User: How does this nanobody sit on its target, a bacterial BrnT family toxin?

Target: MKIEKVVIPAGIENKIESKHNVRVNEIRQALINEPRIRFAEKGNVKGNDVYVAFGRTFGGRYLSVFFVYKPENKTGIVISARDMTKKERKAYGKK

Starting binder: DVQLVESGGGLVQPGGSLRLSCAASESNFAEYFMAWYRQGPGEQRELVAVIWTDGSADYADSVKGRFTISRDNAKNMVYLLMSNLRPEDTAVYYCNRNREPPWGQGTQVTVSS

Structure prediction before any mutation:
């Protein structure tokens, strides 16, 4: 999966920062810094399927970033982000 | 679709400076973030710097404070100003948006006394 654009809506950015103390630059870094991307959930509407990117910030923080992928313009639209769970971090480190 | 041409590399002494350029052939250049990667001898290609569409930049810890990424959307250009160069900065430098093909030929930077 090629991600060439990253969109983080302002309402989503504020929610992620307040709930998980994750900043927009950390989300963007995790999406481009050796991400491991998995299908997460089928969307209710075509083109709204949800993926998760397991990635690291440049400062070494491990994030799970949930996004809708738009293949027509290779855009990741972020819907949520949080720290990886212990299971996710272990799985990320094995590969 | 896109062609990426890197230039500006060369041989430089430790402490020196170089400015790398990347020319991108595409009509919607301003809509994409761009990044510089490098690959040293026997090493994997690593992300060095990224410039986002809002003009903000992020840097790998190894180059933070020494390198500056910039862009000129009117000319479809990305630049990497490298200052206070060290022998460990020796690598082939590539511009791209992700770690996947296509790659340009790259530009060699060699830092040696």
């Amino acid at each position: 999966m090629k991600i060439e654009k990253v969109v983080i809506p302002a309402g989503i950015e504020n929610k992620i920062e307040s709930k998980h103390n994750v900043r927009v630059n950390e989300i963007r870094q995790a999406l481009i810094n050796e991400p491991r991307i998995r299908f997460a959930e089928k969307g209710n509407v075509k083109g709204n399927d949800v993926y998760v990117a397991f990635g690291r910030t440049f400062g070494g923080r491990y994030l799970s970033v949930f996004f809708v992928y738009k293949p027509e313009n290779k855009t990741g639209i972020v819907i949520s982000a949080r720290d990886m769970t212990k299971k996710e971090r272990k799985a990320y480190g094995k590969k | 679709d896109v062609q990426l041409v890197e230039s500006g590399g060369g041989l430089v002494q430790p402490g020196g400076s170089l400015r790398l350029s990347c020319a991108a052939s595409e009509s919607n250049f301003a809509e994409y973030f761009m990044a510089w990667y490098r690959q040293g001898p026997g090493e994997q290609r690593e992300l060095v710097a990224v410039i986002w569409t809002d003009g903000s930049a992020d840097y790998a810890d190894s180059v933070k404070g020494r390198f500056t990424i910039s862009r000129d959307n009117a000319k479809n250009m990305v630049y990497l100003l490298m200052s206070n160069l060290r022998p460990e900065d020796t690598a082939v430098y590539y511009c791209n948006r992700n770690r996947e093909p296509p790659w340009g030929q790259g530009t060699q930077v060699t830092v040696s006394s």

Model: Binder Phe33, Leu47, Val50 and Trp52 gather around target Ile32, while binder Glu31, Asp54, Arg97 and Arg99 form salt bridges with target Lys5, Arg28, Glu4 and Glu34, respectively. Numbering is sequential along each chain. All structures and outcomes here are computed, not measured. Each candidate builds on the best design so far, the reference.

User: What about p.Val50Phe, p.Trp52Asp, p.Ser56Gly and p.Pro101Gly? Together, the old residues touch target Lys2, Arg28, Ile32 and Phe58.

Model: Predicted binding is greatly reduced, and no reliable placement emerges. Putting a charge where tryptophan covers target Ile32 is one plausible cause.

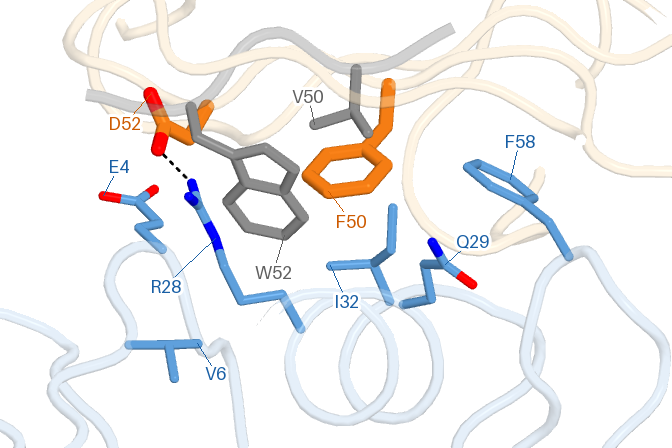
Binder p.Val50Phe and p.Trp52Asp (old side chains gray, new orange) near target Arg28, Ile32 and Phe58 (blue). The close-ups each come from a single predicted structure, whose polar contacts are dashed; only those that persist from model to model count as bonds in the text.

User: And p.Phe33Leu, p.Arg99Lys and p.Glu100Arg? Binder Phe33 contacts target Ile3 through Lys5 and Ile32; position 99 pairs with target Glu34, and 100 grazes target Met1 and Lys2.

Model: This candidate comes out ahead in the prediction and becomes the reference. Binder Leu33 touches target Ile32 and forms a backbone hydrogen bond with target Glu4. Binder Lys99 keeps the salt bridge, and Arg100 meets target Lys2 despite their like charges. The nanobody shifts, losing Glu31's salt bridge, but its Trp52 reaches target Glu4 and Val6, and its Thr53 bonds to Glu4's backbone. The smaller leucine may permit this reseating.

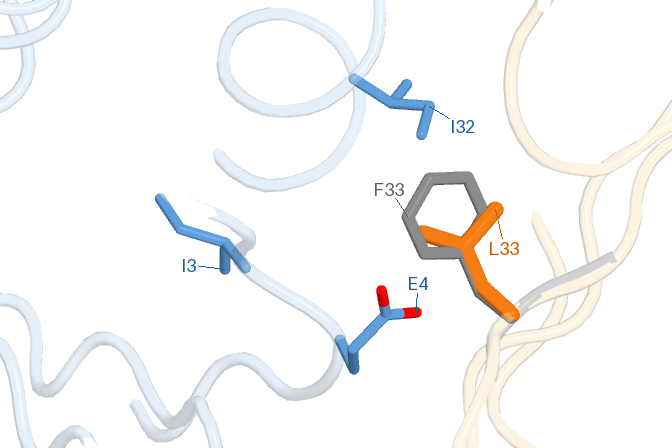
Binder p.Phe33Leu near target Ile3, Glu4 and Ile32, with the old binder overlaid on the new pose.

User: What of p.Trp52Asp and p.Ala57Gln? The tryptophan spans target Ile3, Glu4, Val6, Arg28 and Ile32; the alanine brushes Arg28.

Model: The modelled interaction gets much weaker, with no dependable pose, probably because the broad aromatic surface disappears.

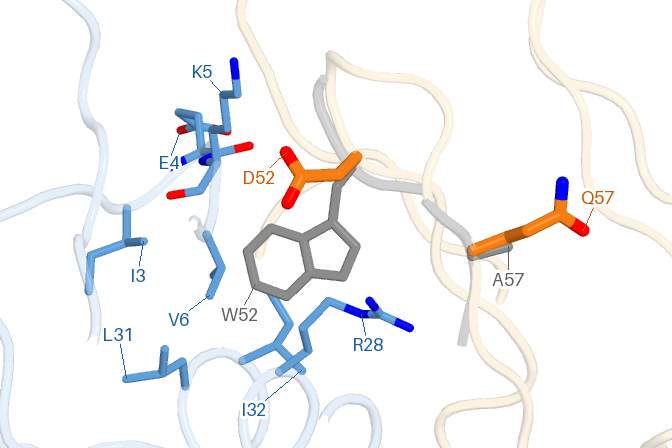
Binder p.Trp52Asp and p.Ala57Gln overlaid on the earlier pose, near target Val6, Arg28 and Ile32.

User: How about p.Leu33Trp, p.Thr53Tyr, p.Ala57Asn and p.Asn98Val? Binder Leu33 and Thr53 bond to target Glu4, binder Leu33 and Asn98 touch target Ile32, and the alanine skims target Arg28.

Model: The candidate falls far behind in the prediction and cannot be placed reliably. Two large rings may crowd target Glu4.

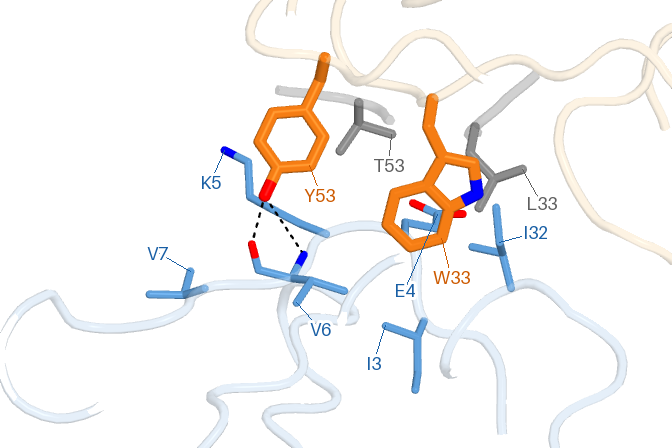
Binder p.Leu33Trp and p.Thr53Tyr near target Glu4 and Ile32.

User: And p.Tyr32Glu with p.Ser56Leu? The tyrosine grazes target Glu4 and Lys74; the serine rests against target Arg28.

Model: Predicted binding is improved, and both changes carry forward. Binder Glu32 contacts target Glu4, which hardly explains a gain, since both are acidic. Binder Leu56 may cover the hydrocarbon stem of target Arg28 better.

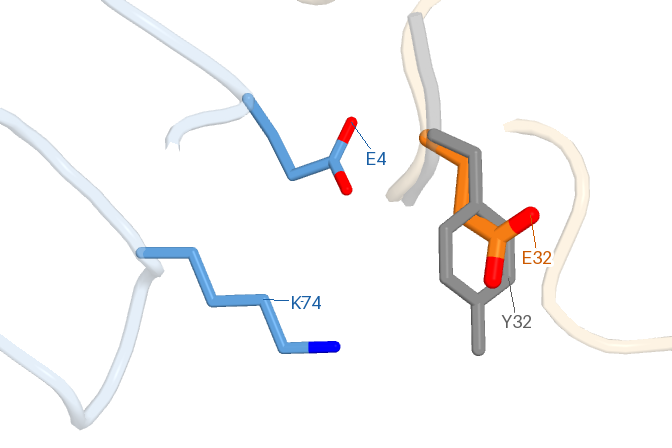
Binder p.Tyr32Glu near target Glu4 and Lys74.

User: What about p.Leu33Val and p.Asp54Glu? The leucine meets target Glu4 and Ile32, the aspartate target Lys5.

Model: The modelled interaction gets far weaker. Binder Val33 keeps both partners, but Glu54 makes only glancing contact and Thr53 loses its backbone-to-backbone bond with target Glu4, suggesting a loosened CDR2 loop.

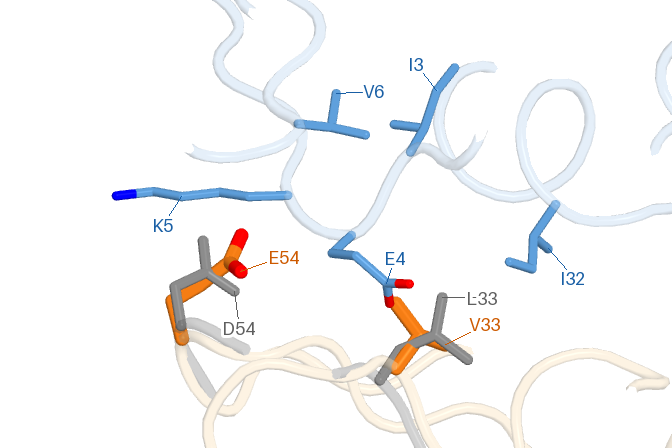
Binder p.Leu33Val and p.Asp54Glu near target Glu4, Lys5 and Ile32.

User: And p.Leu33Met, p.Asp54Asn, p.Leu56Glu and p.Tyr59Val? The first two sit as before; position 56 contacts target Arg28, and 59 brushes target Phe58.

Model: Predicted binding is reduced. Binder Met33 and Asn54 keep their partners, Val59 stays peripheral, and Glu56 adds a salt bridge to target Arg28. These contacts don't explain the decline.

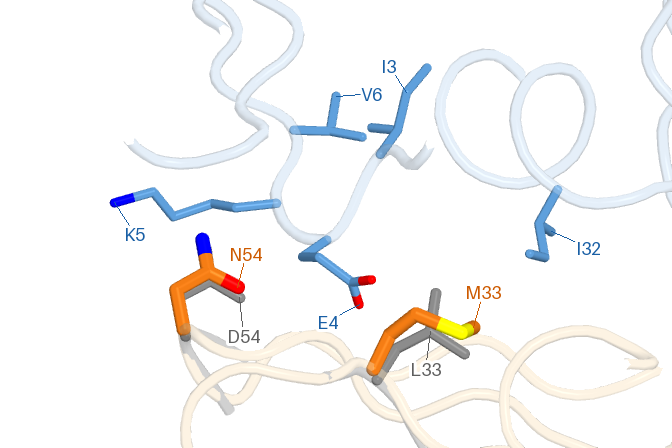
Binder p.Leu33Met and p.Asp54Asn near target Glu4, Lys5 and Ile32.

User: What of p.Ala30Ser, p.Leu56Met, p.Arg97Pro and p.Pro101Arg? Only the leucine has a steady partner, target Arg28.

Model: The modelled interaction gets stronger, making this the reference. Binder Met56 lies against target Arg28; the other three make no lasting contact. Repulsion between binder Arg100 and target Lys2 eases, which may help, but binder Glu32 and Lys64 now sit near like charges on target Glu4 and Arg23. No single change can be credited.

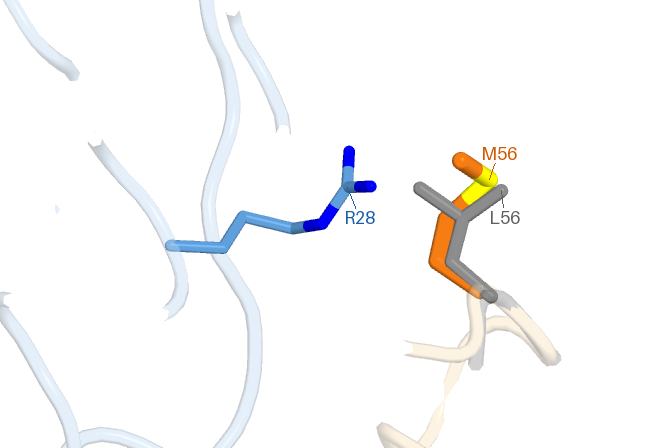
Binder p.Leu56Met beside target Arg28.

User: How about p.Leu33Glu and p.Tyr59Arg? The leucine meets target Glu4 and Ile32; the tyrosine skims target Gln29 and Phe58.

Model: This comes out far behind in the prediction. The binder shifts: its Glu33 lacks the backbone bond, its Arg59 stays marginal, and its Trp52 loses target Ile3 and Glu4. A carboxylate probably suits the nonpolar target Ile32 poorly.

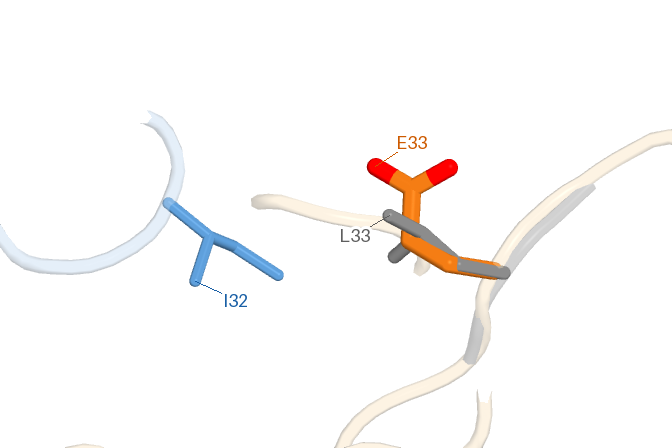
Binder p.Leu33Glu near target Ile32, with the old binder overlaid on the new pose.

User: And p.Leu33Val, p.Asp58Thr and p.Arg100Gly? The leucine sits as before. The aspartate and arginine form salt bridges with target Arg28 and Glu4, respectively.

Model: Predicted binding is reduced. Binder Val33 keeps its partners and Thr58 touches target Gln29 and Phe58, but the glycine has no steady contact. Losing both salt bridges likely contributes.

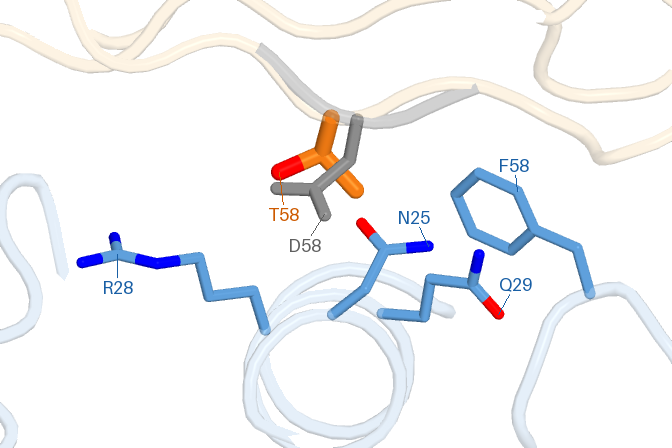
Binder p.Asp58Thr near target Arg28, Gln29 and Phe58.

User: What about p.Val50Met and p.Asn98Ile? Both old residues touch target Ile32, and the valine also meets target Phe58.

Model: The modelled interaction gets much weaker, leaving the placement uncertain. Both replacements are hydrophobic, so shape may matter more here than greasiness.

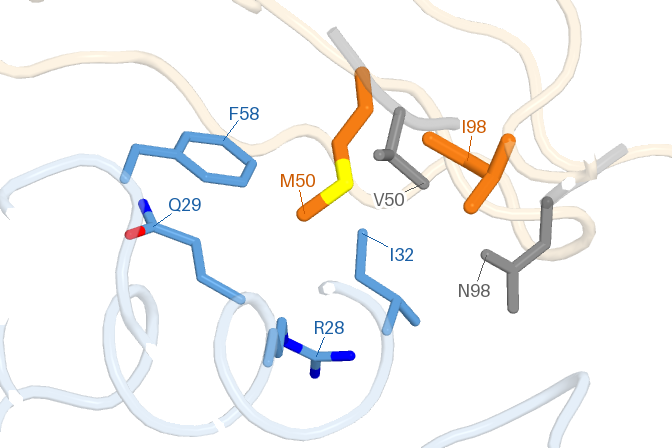
Binder p.Val50Met and p.Asn98Ile near target Ile32 and Phe58.

User: And p.Glu31Arg, p.Trp52Phe, p.Asp54Ser and p.Asn98Gly? The tryptophan covers target Ile3 through Val6, Arg28 and Ile32. The others, in order, graze target Glu4 and contact Lys5 and Ile32.

Model: Predicted binding drops sharply, with no trustworthy pose. Phenylalanine may be too small to span strand and helix, though the accompanying changes cloud that reading.

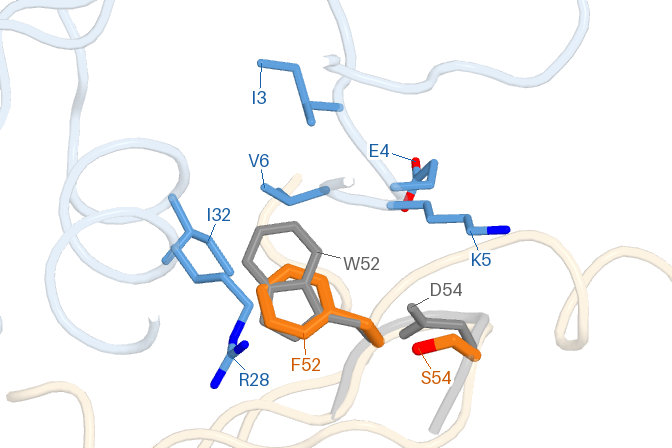
Binder p.Trp52Phe and p.Asp54Ser overlaid on the earlier pose, near target Lys5, Arg28 and Ile32.

User: What of p.Leu33His and p.Met56Ser? The leucine meets target Glu4 and Ile32, the methionine target Arg28.

Model: The prediction puts this far behind. Binder His33 adds a hydrogen bond to target Glu4, but the serine scarcely reaches target Arg28. Binder Thr53 loses its backbone pairing, and Trp52 and Asp54 leave target Lys5. Those losses apparently outweigh the new bond.

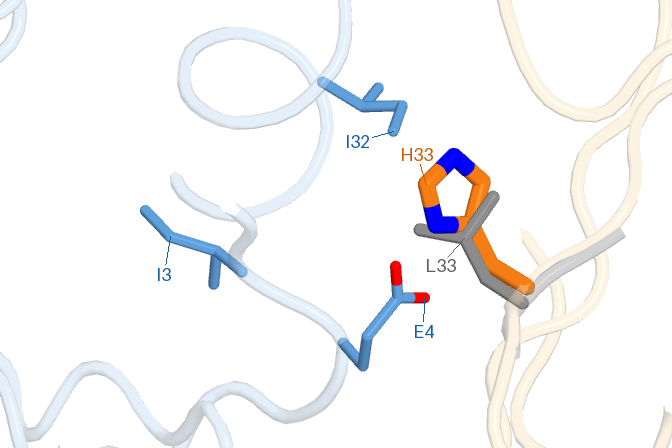
Binder p.Leu33His near target Ile3, Glu4 and Ile32.

User: How about p.Trp52Ile and p.Thr53Ile? The tryptophan spans the target's strand and helix; the threonine bonds to target Glu4's backbone.

Model: Predicted binding is greatly reduced, and no convincing arrangement appears. Isoleucine offers neither a broad ring nor a hydroxyl, and either absence could matter.

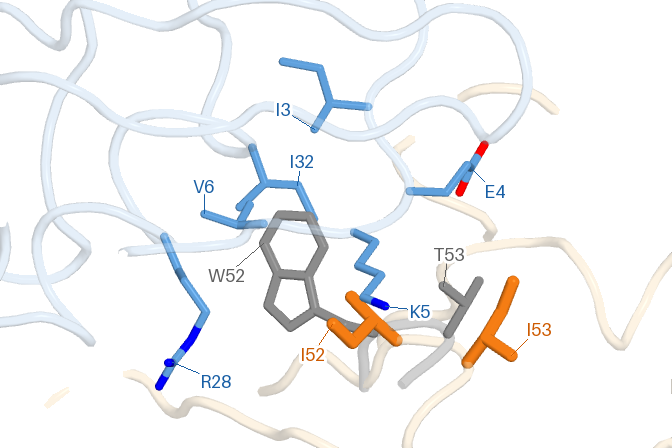
Binder p.Trp52Ile and p.Thr53Ile overlaid on the earlier pose, near target Glu4, Val6 and Ile32.

User: And p.Tyr59Asp with p.Asn98Phe? The tyrosine brushes target Gln29 and Phe58; the asparagine contacts target Ile32.

Model: The modelled interaction gets far weaker. Both replacements keep those contacts, but binder Lys99 loses its salt bridge to target Glu34, perhaps displaced by the neighbouring ring.

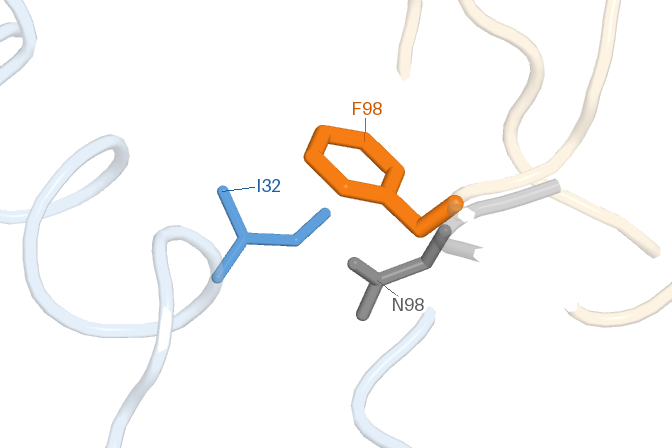
Binder p.Asn98Phe beside target Ile32.

User: What about p.Leu33Val, p.Asp54Ala, p.Tyr59Gln and p.Arg100Trp? On the target, the leucine meets Glu4 and Ile32, the aspartate Lys5, the tyrosine faintly Gln29 and Phe58, and the arginine Lys2 and Glu4.

Model: This candidate lands far behind in the prediction, without a reliable pose. Removing the arginine's charge pairing may contribute, but the cause is unresolved.

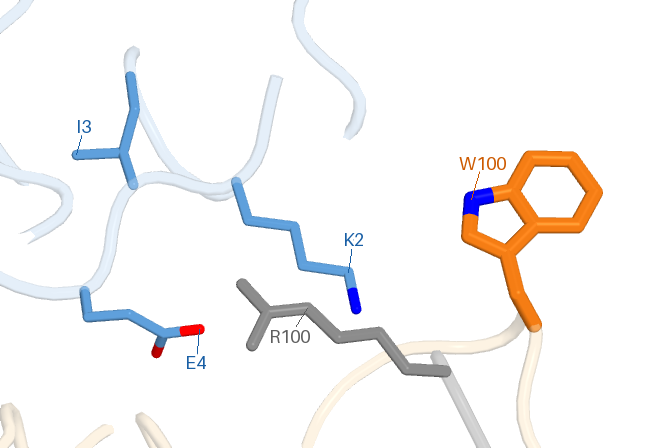
Binder p.Arg100Trp overlaid on the earlier pose, near target Lys2, Ile3 and Glu4.

User: Which design is best overall, and what does this target want?

Model: The best carries p.Ala30Ser, p.Tyr32Glu, p.Phe33Leu, p.Ser56Met, p.Arg97Pro, p.Arg99Lys, p.Glu100Arg and p.Pro101Arg. It comes out far ahead of the start in the prediction, with moderate confidence in its interface.

Its sequence: DVQLVESGGGLVQPGGSLRLSCAASESNFSEELMAWYRQGPGEQRELVAVIWTDGMADYADSVKGRFTISRDNAKNMVYLLMSNLRPEDTAVYYCNPNKRRPWGQGTQVTVSS

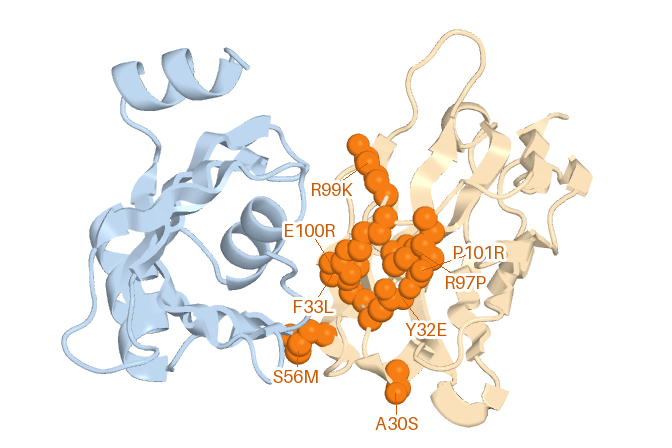
The final complex, target pale blue and binder pale orange, with side chains that differ from the start as orange spheres.

The predictions favor a broad aromatic, binder Trp52, spanning the target's strand and helix, with binder Leu33 and Thr53 hydrogen-bonding to target Glu4. Around target Ile32, they favor the binder's modestly sized Leu33, Val50 and Asn98, and against target Arg28, a flexible nonpolar residue at 56. Binder Asp58, Lys99 and Arg100 supply complementary charges for target Arg28, Glu34 and Glu4.

They disfavor replacing binder Trp52, adding bulk or charge around target Ile32, and disturbing the backbone pairing with target Glu4. Because every candidate combines changes, these preferences for individual positions remain inferences.